# A nanobody against a Chloroflexota monooxygenase

The binder covers a mostly helical surface of an antibiotic biosynthesis monooxygenase from a Chloroflexota bacterium. One stretch is rich in acidic side chains and runs into a short loop, while a neighbouring stretch offers mainly small or polar ones.

Target sequence: MKSSVAEGLYMAEHASIVRLTRFQPASGKRDELIRRLVDGAEGIRELEGCFGAQICTVRENPDVIVAISRWASQAAVDNFLRTTEAQRAEVAKLTATPPSVEHLISAT

Starting nanobody: EVQLVESGGGQVETGGSLRLSCQASGSVSSIFAMAWFRQRPGKEREFVATIYRRRGSTTYGSSVKGRFTISRDNAKSTVYLQMNSLKPEDTAVYYCYAMGRTGSSWGQGTQVTVSS

The two are predicted to dock like this:
Amino acid sequence: MKSSVAEGLYMAEHASIVRLTRFQPASGKRDELIRRLVDGAEGIRELEGCFGAQICTVRENPDVIVAISRWASQAAVDNFLRTTEAQRAEVAKLTATPPSVEHLISAT
Amino acid sequence: EVQLVESGGGQVETGGSLRLSCQASGSVSSIFAMAWFRQRPGKEREFVATIYRRRGSTTYGSSVKGRFTISRDNAKSTVYLQMNSLKPEDTAVYYCYAMGRTGSSWGQGTQVTVSS
């Protein structure tokens, strides 16, 4: 199935949701954190309603890692949160501060 | 809609080995990753190992890396945890965990006790 079919799964009248999470690795944990986030993103892409997931570093603040994921609906986000709760809690143990989360809604 | 049954727990001496098994049933085709967690006495549940369905990639908690190996038998819908060089600190209830397309499931846990 090509990517245009996946976009046909989103709600026709409603905005896509982008979930943006910022992580600050605990001392000595940066490589492990990135590895776990990258592996996690691979699994997340299989979840119903996920259009993509990407793990990024921030050039202006190299200590920050950003996870970006795109979702068809709030229901898809809720299922992601429920399904991955244990893994996200484990990832949080690798961080110096609690991860910060924003849910971005399409302006259009 | 996925059920998980662990087995293989028990008592073993320091330096010994055990192999845990976790068999999945129900909507097993939806599972994209399976994992082991453990809860040591008085501690929060902690990550041990994960194996992903698609490429079979594995990850391990730092306290078990090099001593424990997670593996999978796709035909039996079963994952294993081979635990070698066991230490008293490995004493815990070990839980199987499955992440599926529409949700996750936990097993009931199996006790591992490592004596001095």
């Amino acid at each position: 199935m090509k990517s245009s079919v996946a976009e046909g799964l989103y709600m026709a009248e409603h905005a896509s949701i982008v979930r943006l999470t910022r992580f600050q690795p605990a001392s000595g944990k940066r490589d492990e954190l990135i590895r776990r986030l990258v592996d996690g993103a691979e699994g997340i892409r299989e979840l119903e309603g996920c259009f993509g997931a990407q793990i990024c570093t921030v050039r202006e603040n190299p200590d920050v890692i950003v996870a970006i994921s795109r979702w068809a609906s709030q229901a898809a986000v809720d299922n992601f949160l429920r399904t991955t709760e244990a893994q996200r809690a484990e990832v949080a143990k690798l961080t110096a501060t609690p991860p910060s989360v924003e849910h971005l809604i399409s302006a259009t | 809609e996925v059920q998980l049954v662990e087995s293989g727990g028990g008592q073993v001496e320091t330096g010994g080995s055990l192999r845990l098994s976790c068999q999945a049933s129900g909507s097993v085709s939806s599972i994209f990753a399976m994992a082991w967690f453990r809860q040591r006495p008085g501690k929060e549940r902690e990550f041990v190992a994960t194996i992903y369905r698609r490429r079979g990639s594995t990850t391990y908690g730092s306290s078990v890396k090099g001593r424990f190996t997670i593996s999978r038998d796709n035909a039996k819908s079963t994952v294993y945890l081979q635990m070698n060089s066991l230490k008293p600190e490995d004493t815990a209830v070990y839980y199987c965990y499955a992440m599926g397309r529409t949700g996750s499931s936990w097993g009931q846990g199996t006790q591992v006790t490592v004596s001095s």

Residues are numbered sequentially along each chain, not by an antibody scheme. The structures and binding effects described here are all computed, and none has been measured. Each variant carries substitutions in the binder and is compared with the current lead, the best design so far.

## The flanks of CDR2 and CDR3

What does R54A do in CDR2, where Arg54 only grazes target Glu46?

Result: Predicted binding is essentially unchanged, and the starting design stays the lead. Ala54 brushes target Glu42 instead. Despite its acidic neighbours, this arginine seems to contribute little.

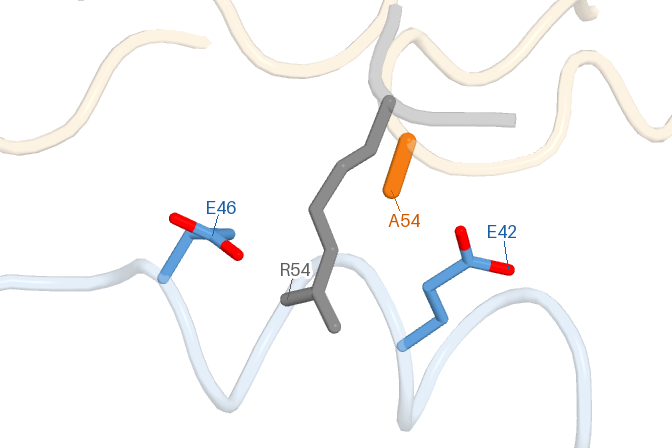
R54A beside target Glu42 and Glu46, with the old side chain gray, the new one orange and target residues blue. Each close-up shows one of several predicted models, with close polar atoms joined by dashes; the text follows the consensus of the predictions, so the two can differ.

How does S104A fare in CDR3, where Ser104 rests against target Thr83?

Result: The variant is about as likely to bind, by the model, and is not kept. Alanine preserves the Thr83 contact, so the hydroxyl appears dispensable.

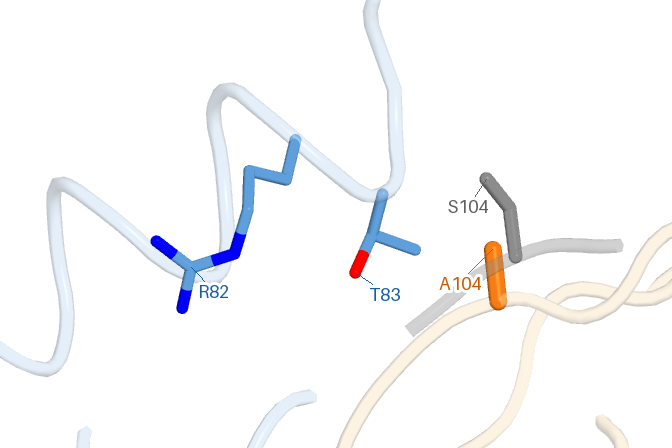
S104A with target Arg82 and Thr83.

What follows from Y97L, given that CDR3's Tyr97 hydrogen-bonds to the backbone of target Thr83 and lies against Ala86?

Result: Predicted binding is stronger, and this becomes the current lead. Leu97 makes no lasting target contact, but binder Thr59 now meets target Arg36, and binder Thr102 meets target Glu48. Removing the bulky ring may let the nanobody settle more favourably.

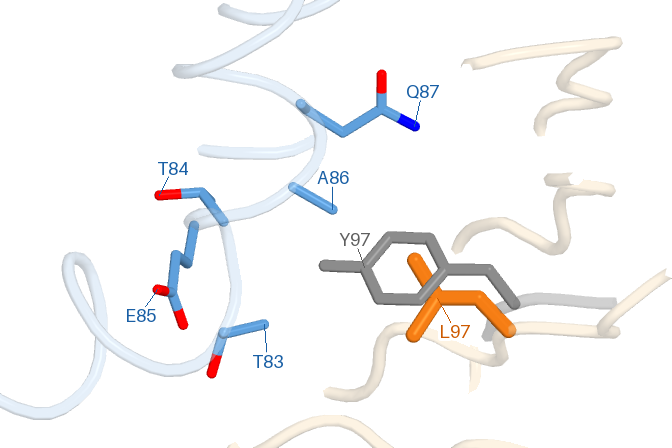
Y97L beside target Thr83 through Gln87.

## The loops facing target Glu42 to Glu48

What happens with T59S+L97I+R101E? Binder Thr59 touches target Arg36 and hydrogen-bonds to Asp39, while Leu97 has no stable partner. Binder Arg101 makes backbone-mediated hydrogen bonds with target Glu46, Glu48 and Asn79, and leans on Glu48.

Result: The variant is far less likely to bind, by the model, with no reliable binding position. Glu101 could be repelled by the target's glutamates, but the three effects cannot be separated.

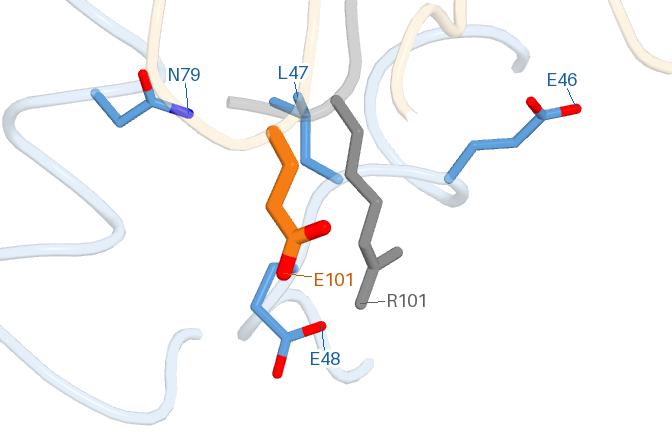
R101E with target Glu46, Leu47, Glu48 and Asn79.

Can R55F stand in for CDR2's Arg55, which lies along target Glu42?

Result: Predicted binding weakens. Phe55 hardly reaches Glu42, although binder Phe37 picks up target Gln87. A flexible, positive side chain probably suits this acidic spot better than a rigid ring.

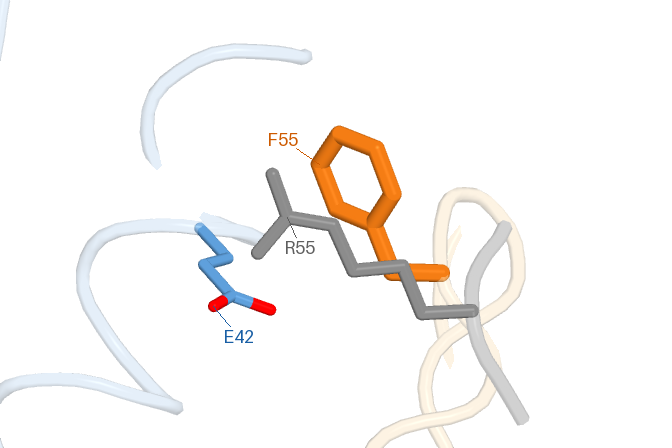
R55F beside target Glu42.

What about R54I+R55Y+R101M? In the current lead, Arg54 forms a salt bridge with target Glu46, Arg55 contacts target Glu42, and Arg101 bonds to target Glu46, Glu48 and Asn79.

Result: Predicted binding is much weaker, and the model cannot place the binder with confidence. Losing three positive charges opposite an acidic surface is a plausible cause, though no one substitution can be blamed.

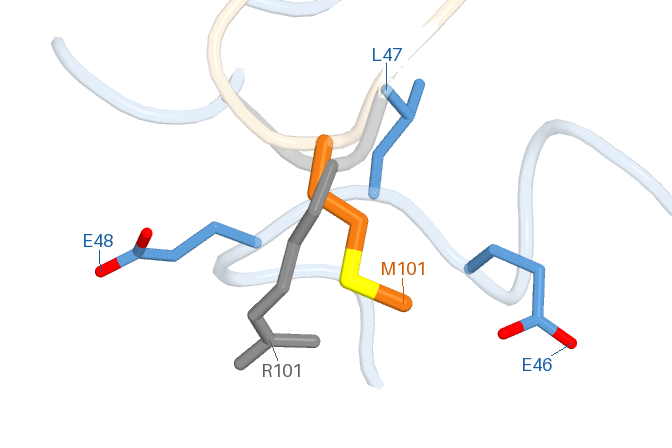
R101M, superimposed on the earlier design's pose, with target Glu46, Leu47 and Glu48.

How does G100L affect CDR3, where Gly100 just skims target Leu47 and Thr83?

Result: By the model, this variant is less likely to bind. Leucine touches those residues no more firmly, and binder Ser104 loses target Thr83 as other contacts form. The loop may depend on glycine's compactness or backbone freedom.

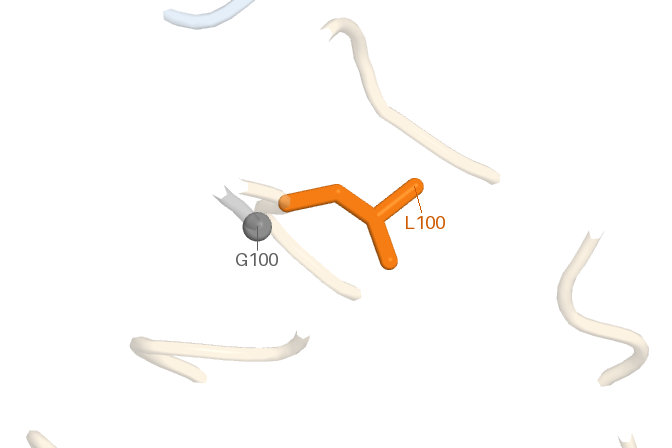
Close-up of G100L, with no target residue near enough to draw.

What does R55P do at the site where Arg55 meets target Glu42?

Result: Predicted binding is weaker. Pro55 has no persistent target contact. Like phenylalanine, proline lacks arginine's charge and flexible reach, which may explain both results.

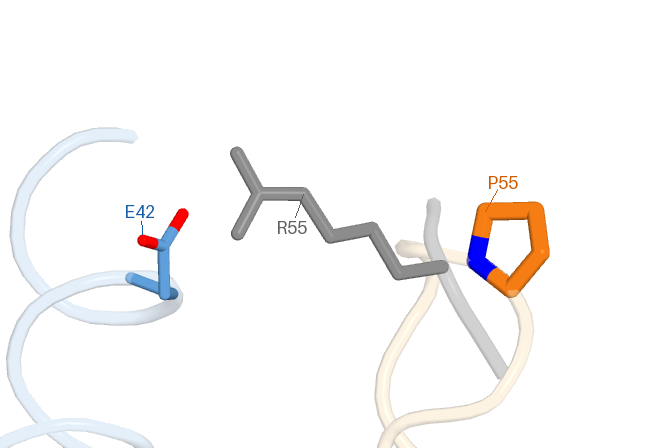
R55P beside target Glu42.

How does S104I change things where Ser104 sits against target Thr83?

Result: The variant is much less likely to bind, by the model, and no dependable complex emerges. Since alanine is tolerated here, the problem is probably isoleucine's branched bulk.

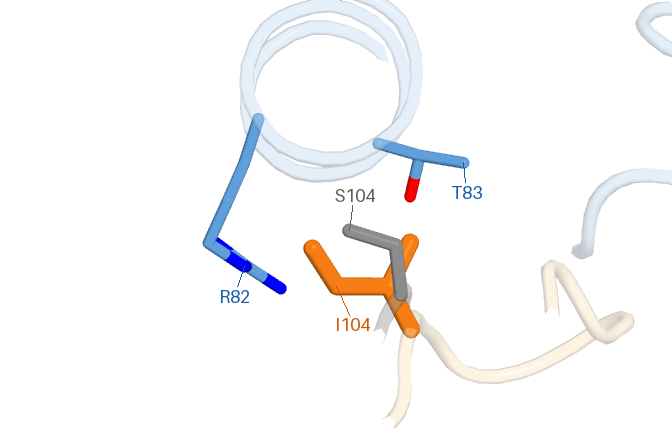
S104I with target Arg82 and Thr83.

What comes of R101Q, replacing the arginine that hydrogen-bonds with target Glu46, Glu48 and Asn79?

Result: Predicted binding strengthens, making this the current lead. Gln101 hydrogen-bonds to the backbones of target Glu46 and Glu48 and nestles against Leu47 and Glu48. A shorter, neutral amide can both donate and accept hydrogen bonds, which may suit this exposed backbone.

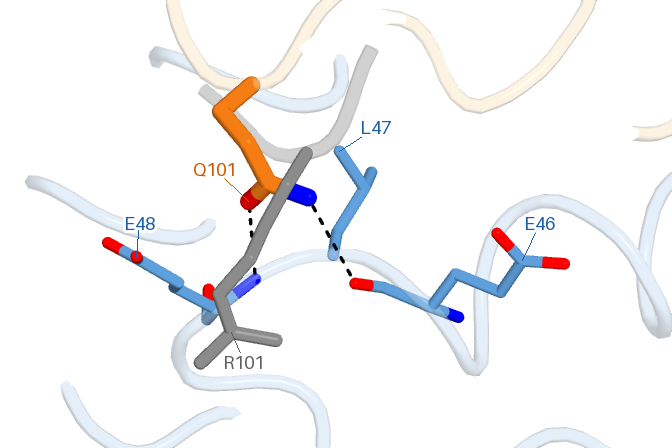
R101Q with target Glu46, Leu47 and Glu48.

## CDR1 and the tip of CDR2

What is the effect of F32I+R54A+S104A? CDR1's Phe32 covers target Gly43, Glu46, Leu47 and Thr83. Binder Arg54 touches target Glu46 with a backbone hydrogen bond, and Ser104 contacts target Thr83.

Result: The variant is more likely to bind, by the model, and takes over as the current lead. Ile32 keeps all those contacts except Thr83, Ala54 fits against target Glu42 and Glu46, and Ala104 grazes target Arg82 and Thr83. Binder Arg55 gains a backbone hydrogen bond to target Glu42. Smaller side chains may allow closer seating, but the credit belongs to the combination.

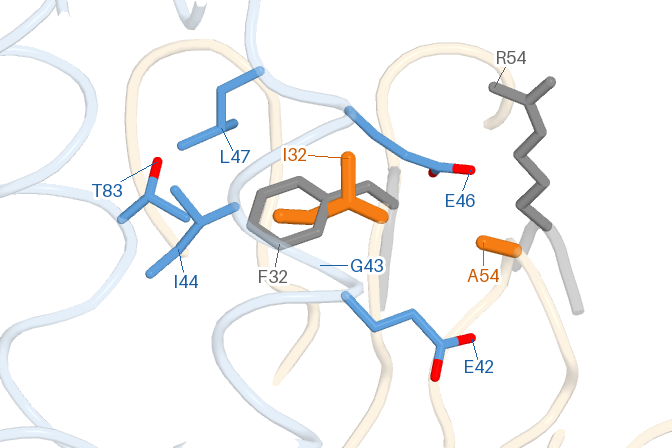
F32I and R54A with target Glu42, Gly43, Ile44, Glu46, Leu47 and Thr83.

What does A54L do where Ala54 sits against target Glu42 and Glu46?

Result: Predicted binding holds about level, so the current lead stands. Leu54 contacts only Glu46, and its extra bulk seems to be accommodated without benefit.

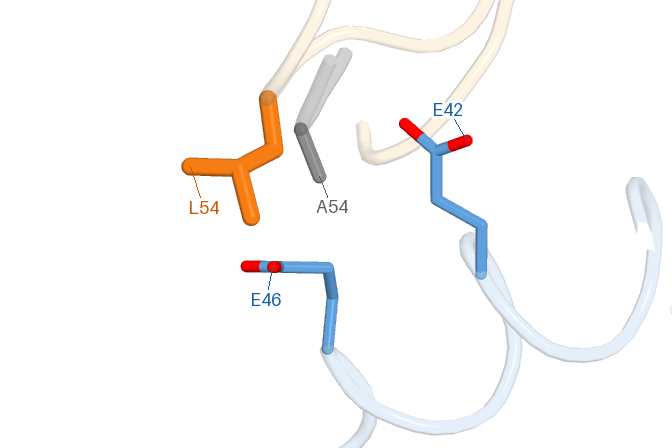
A54L with target Glu42 and Glu46.

How does I32L+A54S+S57A fare? Binder Ile32 touches target Gly43, Glu46 and Leu47, Ala54 touches target Glu42 and Glu46, and Ser57 hydrogen-bonds to target Glu42.

Result: Predicted binding is far weaker, with no trustworthy docked arrangement. Ala57 cannot make serine's side-chain hydrogen bond and leucine has a different shape from isoleucine, but any of the three changes could be responsible.

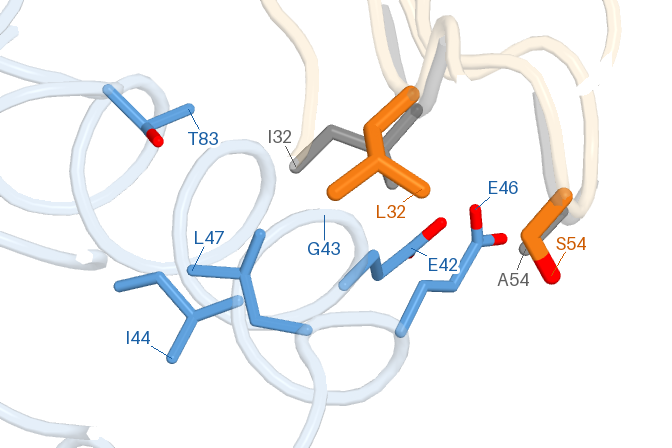
I32L and A54S with target Glu42, Gly43, Ile44, Glu46, Leu47 and Thr83.

## CDR3 against the target's loop and helix

What happens on reverting with Q101R, given that Gln101 bonds to the backbones of target Glu46 and Glu48 and touches Leu47?

Result: The model makes this variant far less likely to bind. Arg101 forms a salt bridge with target Glu48 but gives up Glu46 and Leu47, and binder Met99 leaves target Thr84 and Gln87. The new charge pair apparently cannot make up for the disturbed fit of CDR3.

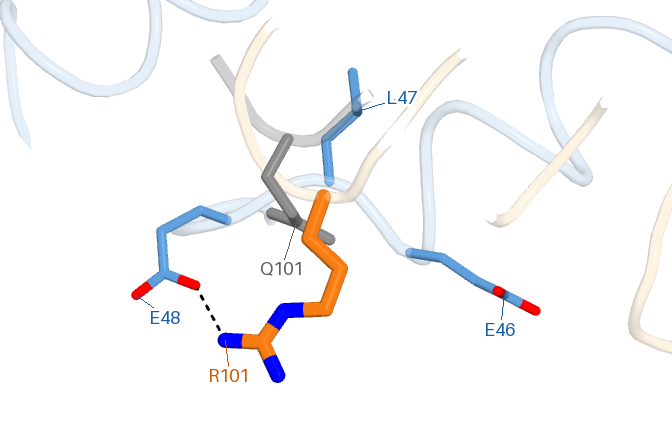
Q101R with target Glu46, Leu47 and Glu48.

How does G100D play out, now that Gly100 makes a backbone hydrogen bond to target Thr83?

Result: Predicted binding is much weaker, and the binder's placement becomes uncertain. As with leucine, a side chain may distort the loop, and a negative charge near target Leu47 could add to the cost.

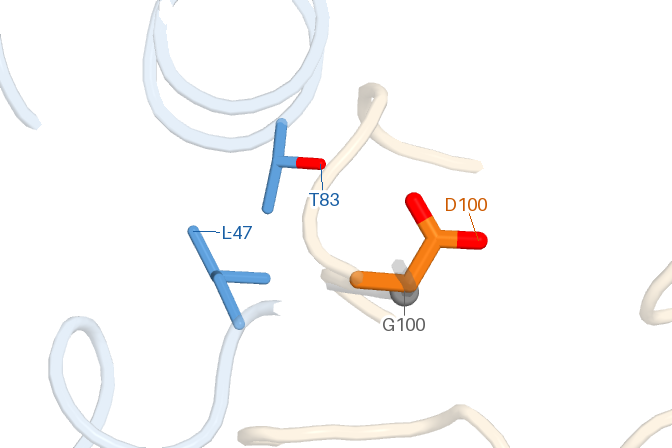
G100D, superimposed on the earlier design's pose, with target Leu47 and Thr83.

## CDR1 and CDR2 along the helices

What does Y52F do to CDR2, where Tyr52 lies across target Asp39, Gly40, Glu42 and Gly43?

Result: Predicted binding drops sharply. Phe52 retains only Asp39 and Gly43. Binder Arg53 loses its salt bridge to target Glu46, and binder Ala54 and Arg55 lose interactions with target Glu42. The hydroxyl may help position the whole loop, although no hydrogen bond from it to the target is evident.

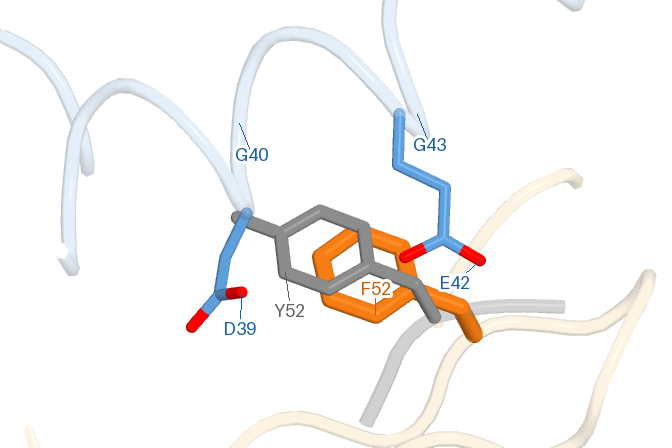
Y52F with target Asp39, Gly40, Glu42 and Gly43.

What follows from I32V, where Ile32 contacts target Gly43, Glu46 and Leu47?

Result: The variant is less likely to bind, by the model. Val32 touches the same residues, so its contact partners do not explain the decline. It may fill the space less completely, and binder Phe47, Met99 and Thr102 each lose a contact.

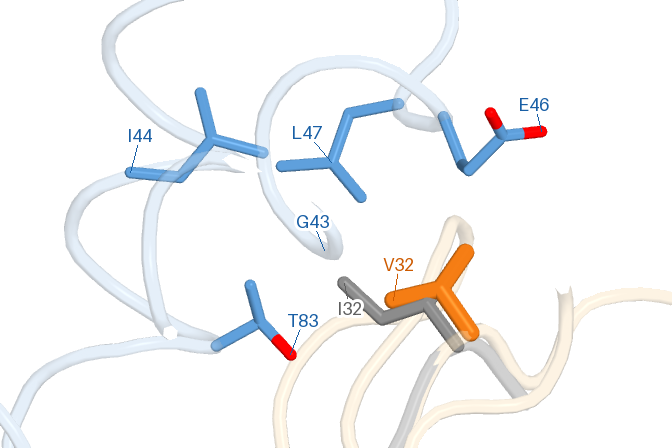
I32V with target Gly43, Ile44, Glu46, Leu47 and Thr83.

What about T50R+R53L+R55G? Binder Thr50 hydrogen-bonds to target Gln87, Arg53 pairs with target Glu46, and Arg55 holds target Glu42 through packing and a backbone hydrogen bond.

Result: Predicted binding is far weaker, and no convincing complex forms. Two arginines facing glutamates vanish while a large one replaces a small threonine. Each change could matter, and their shares are unknown.

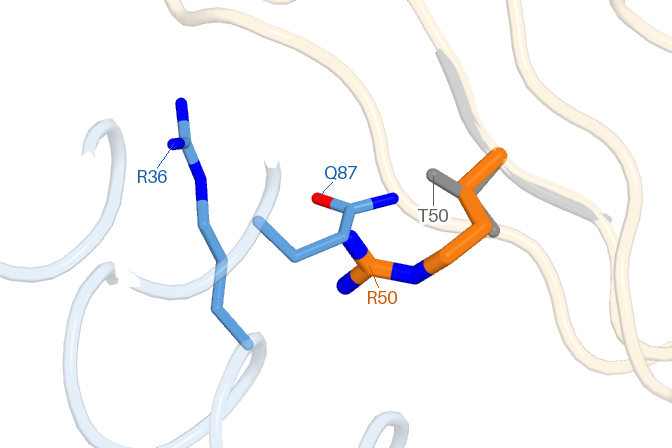
T50R, superimposed on the earlier design's pose, with target Arg36 and Gln87.

How does A54Y affect the spot where Ala54 meets target Glu42 and Glu46?

Result: Predicted binding is weaker. Tyr54 touches only Glu46, while binder Arg53 loses its salt bridge and binder Arg55 its backbone hydrogen bond. Arginine and leucine are tolerated here, so the rigid ring, more than size alone, may unsettle its neighbours.

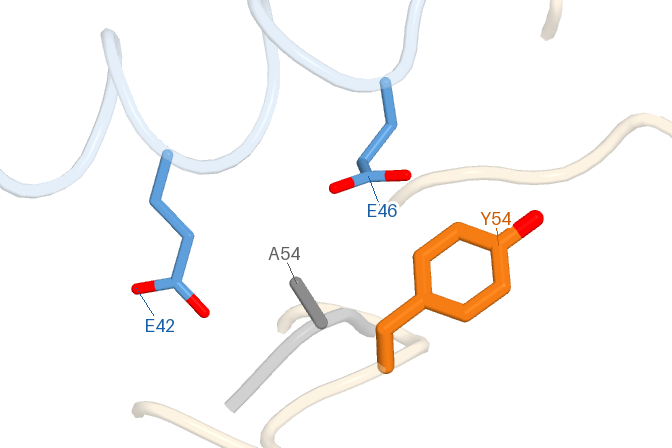
A54Y with target Glu42 and Glu46.

## What this target wants from a binder

The best design carries F32I+R54A+Y97L+R101Q+S104A. Its predicted binding is far stronger than the starting nanobody's, and its interface is modelled with confidence.

Final nanobody: EVQLVESGGGQVETGGSLRLSCQASGSVSSIIAMAWFRQRPGKEREFVATIYRARGSTTYGSSVKGRFTISRDNAKSTVYLQMNSLKPEDTAVYYCLAMGQTGASWGQGTQVTVSS

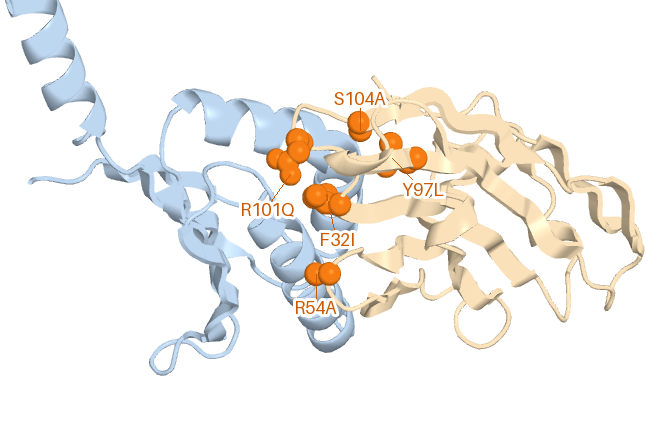
The final complex, with the target pale blue, the binder pale orange and side chains that differ from the start as orange spheres.

Along the target's Asp39 to Glu46 stretch, the predictions favor binder Tyr52 with its hydroxyl, arginine at 55 and a compact residue such as alanine at 54. Binder Arg53, Ser57 and Thr59 add polar links to target Glu46, Glu42 and Asp39, though none is tested alone. At binder position 32, isoleucine suits the patch around target Gly43 and Leu47 better than valine.

In CDR3, the predictions favor leucine over tyrosine at 97, glycine at 100, glutamine at 101 to engage the target's loop backbone, and a small residue at 104. Binder Phe37, Phe47, Thr50, Met99 and Trp106 cover the target helix from Thr83 to Glu90.

The model disfavors bulk at binder positions 100 and 104, aspartate at 100, tyrosine at 54, and phenylalanine or proline at 55. Even on this acidic surface, it prefers glutamine's fit at 101 to arginine's positive charge.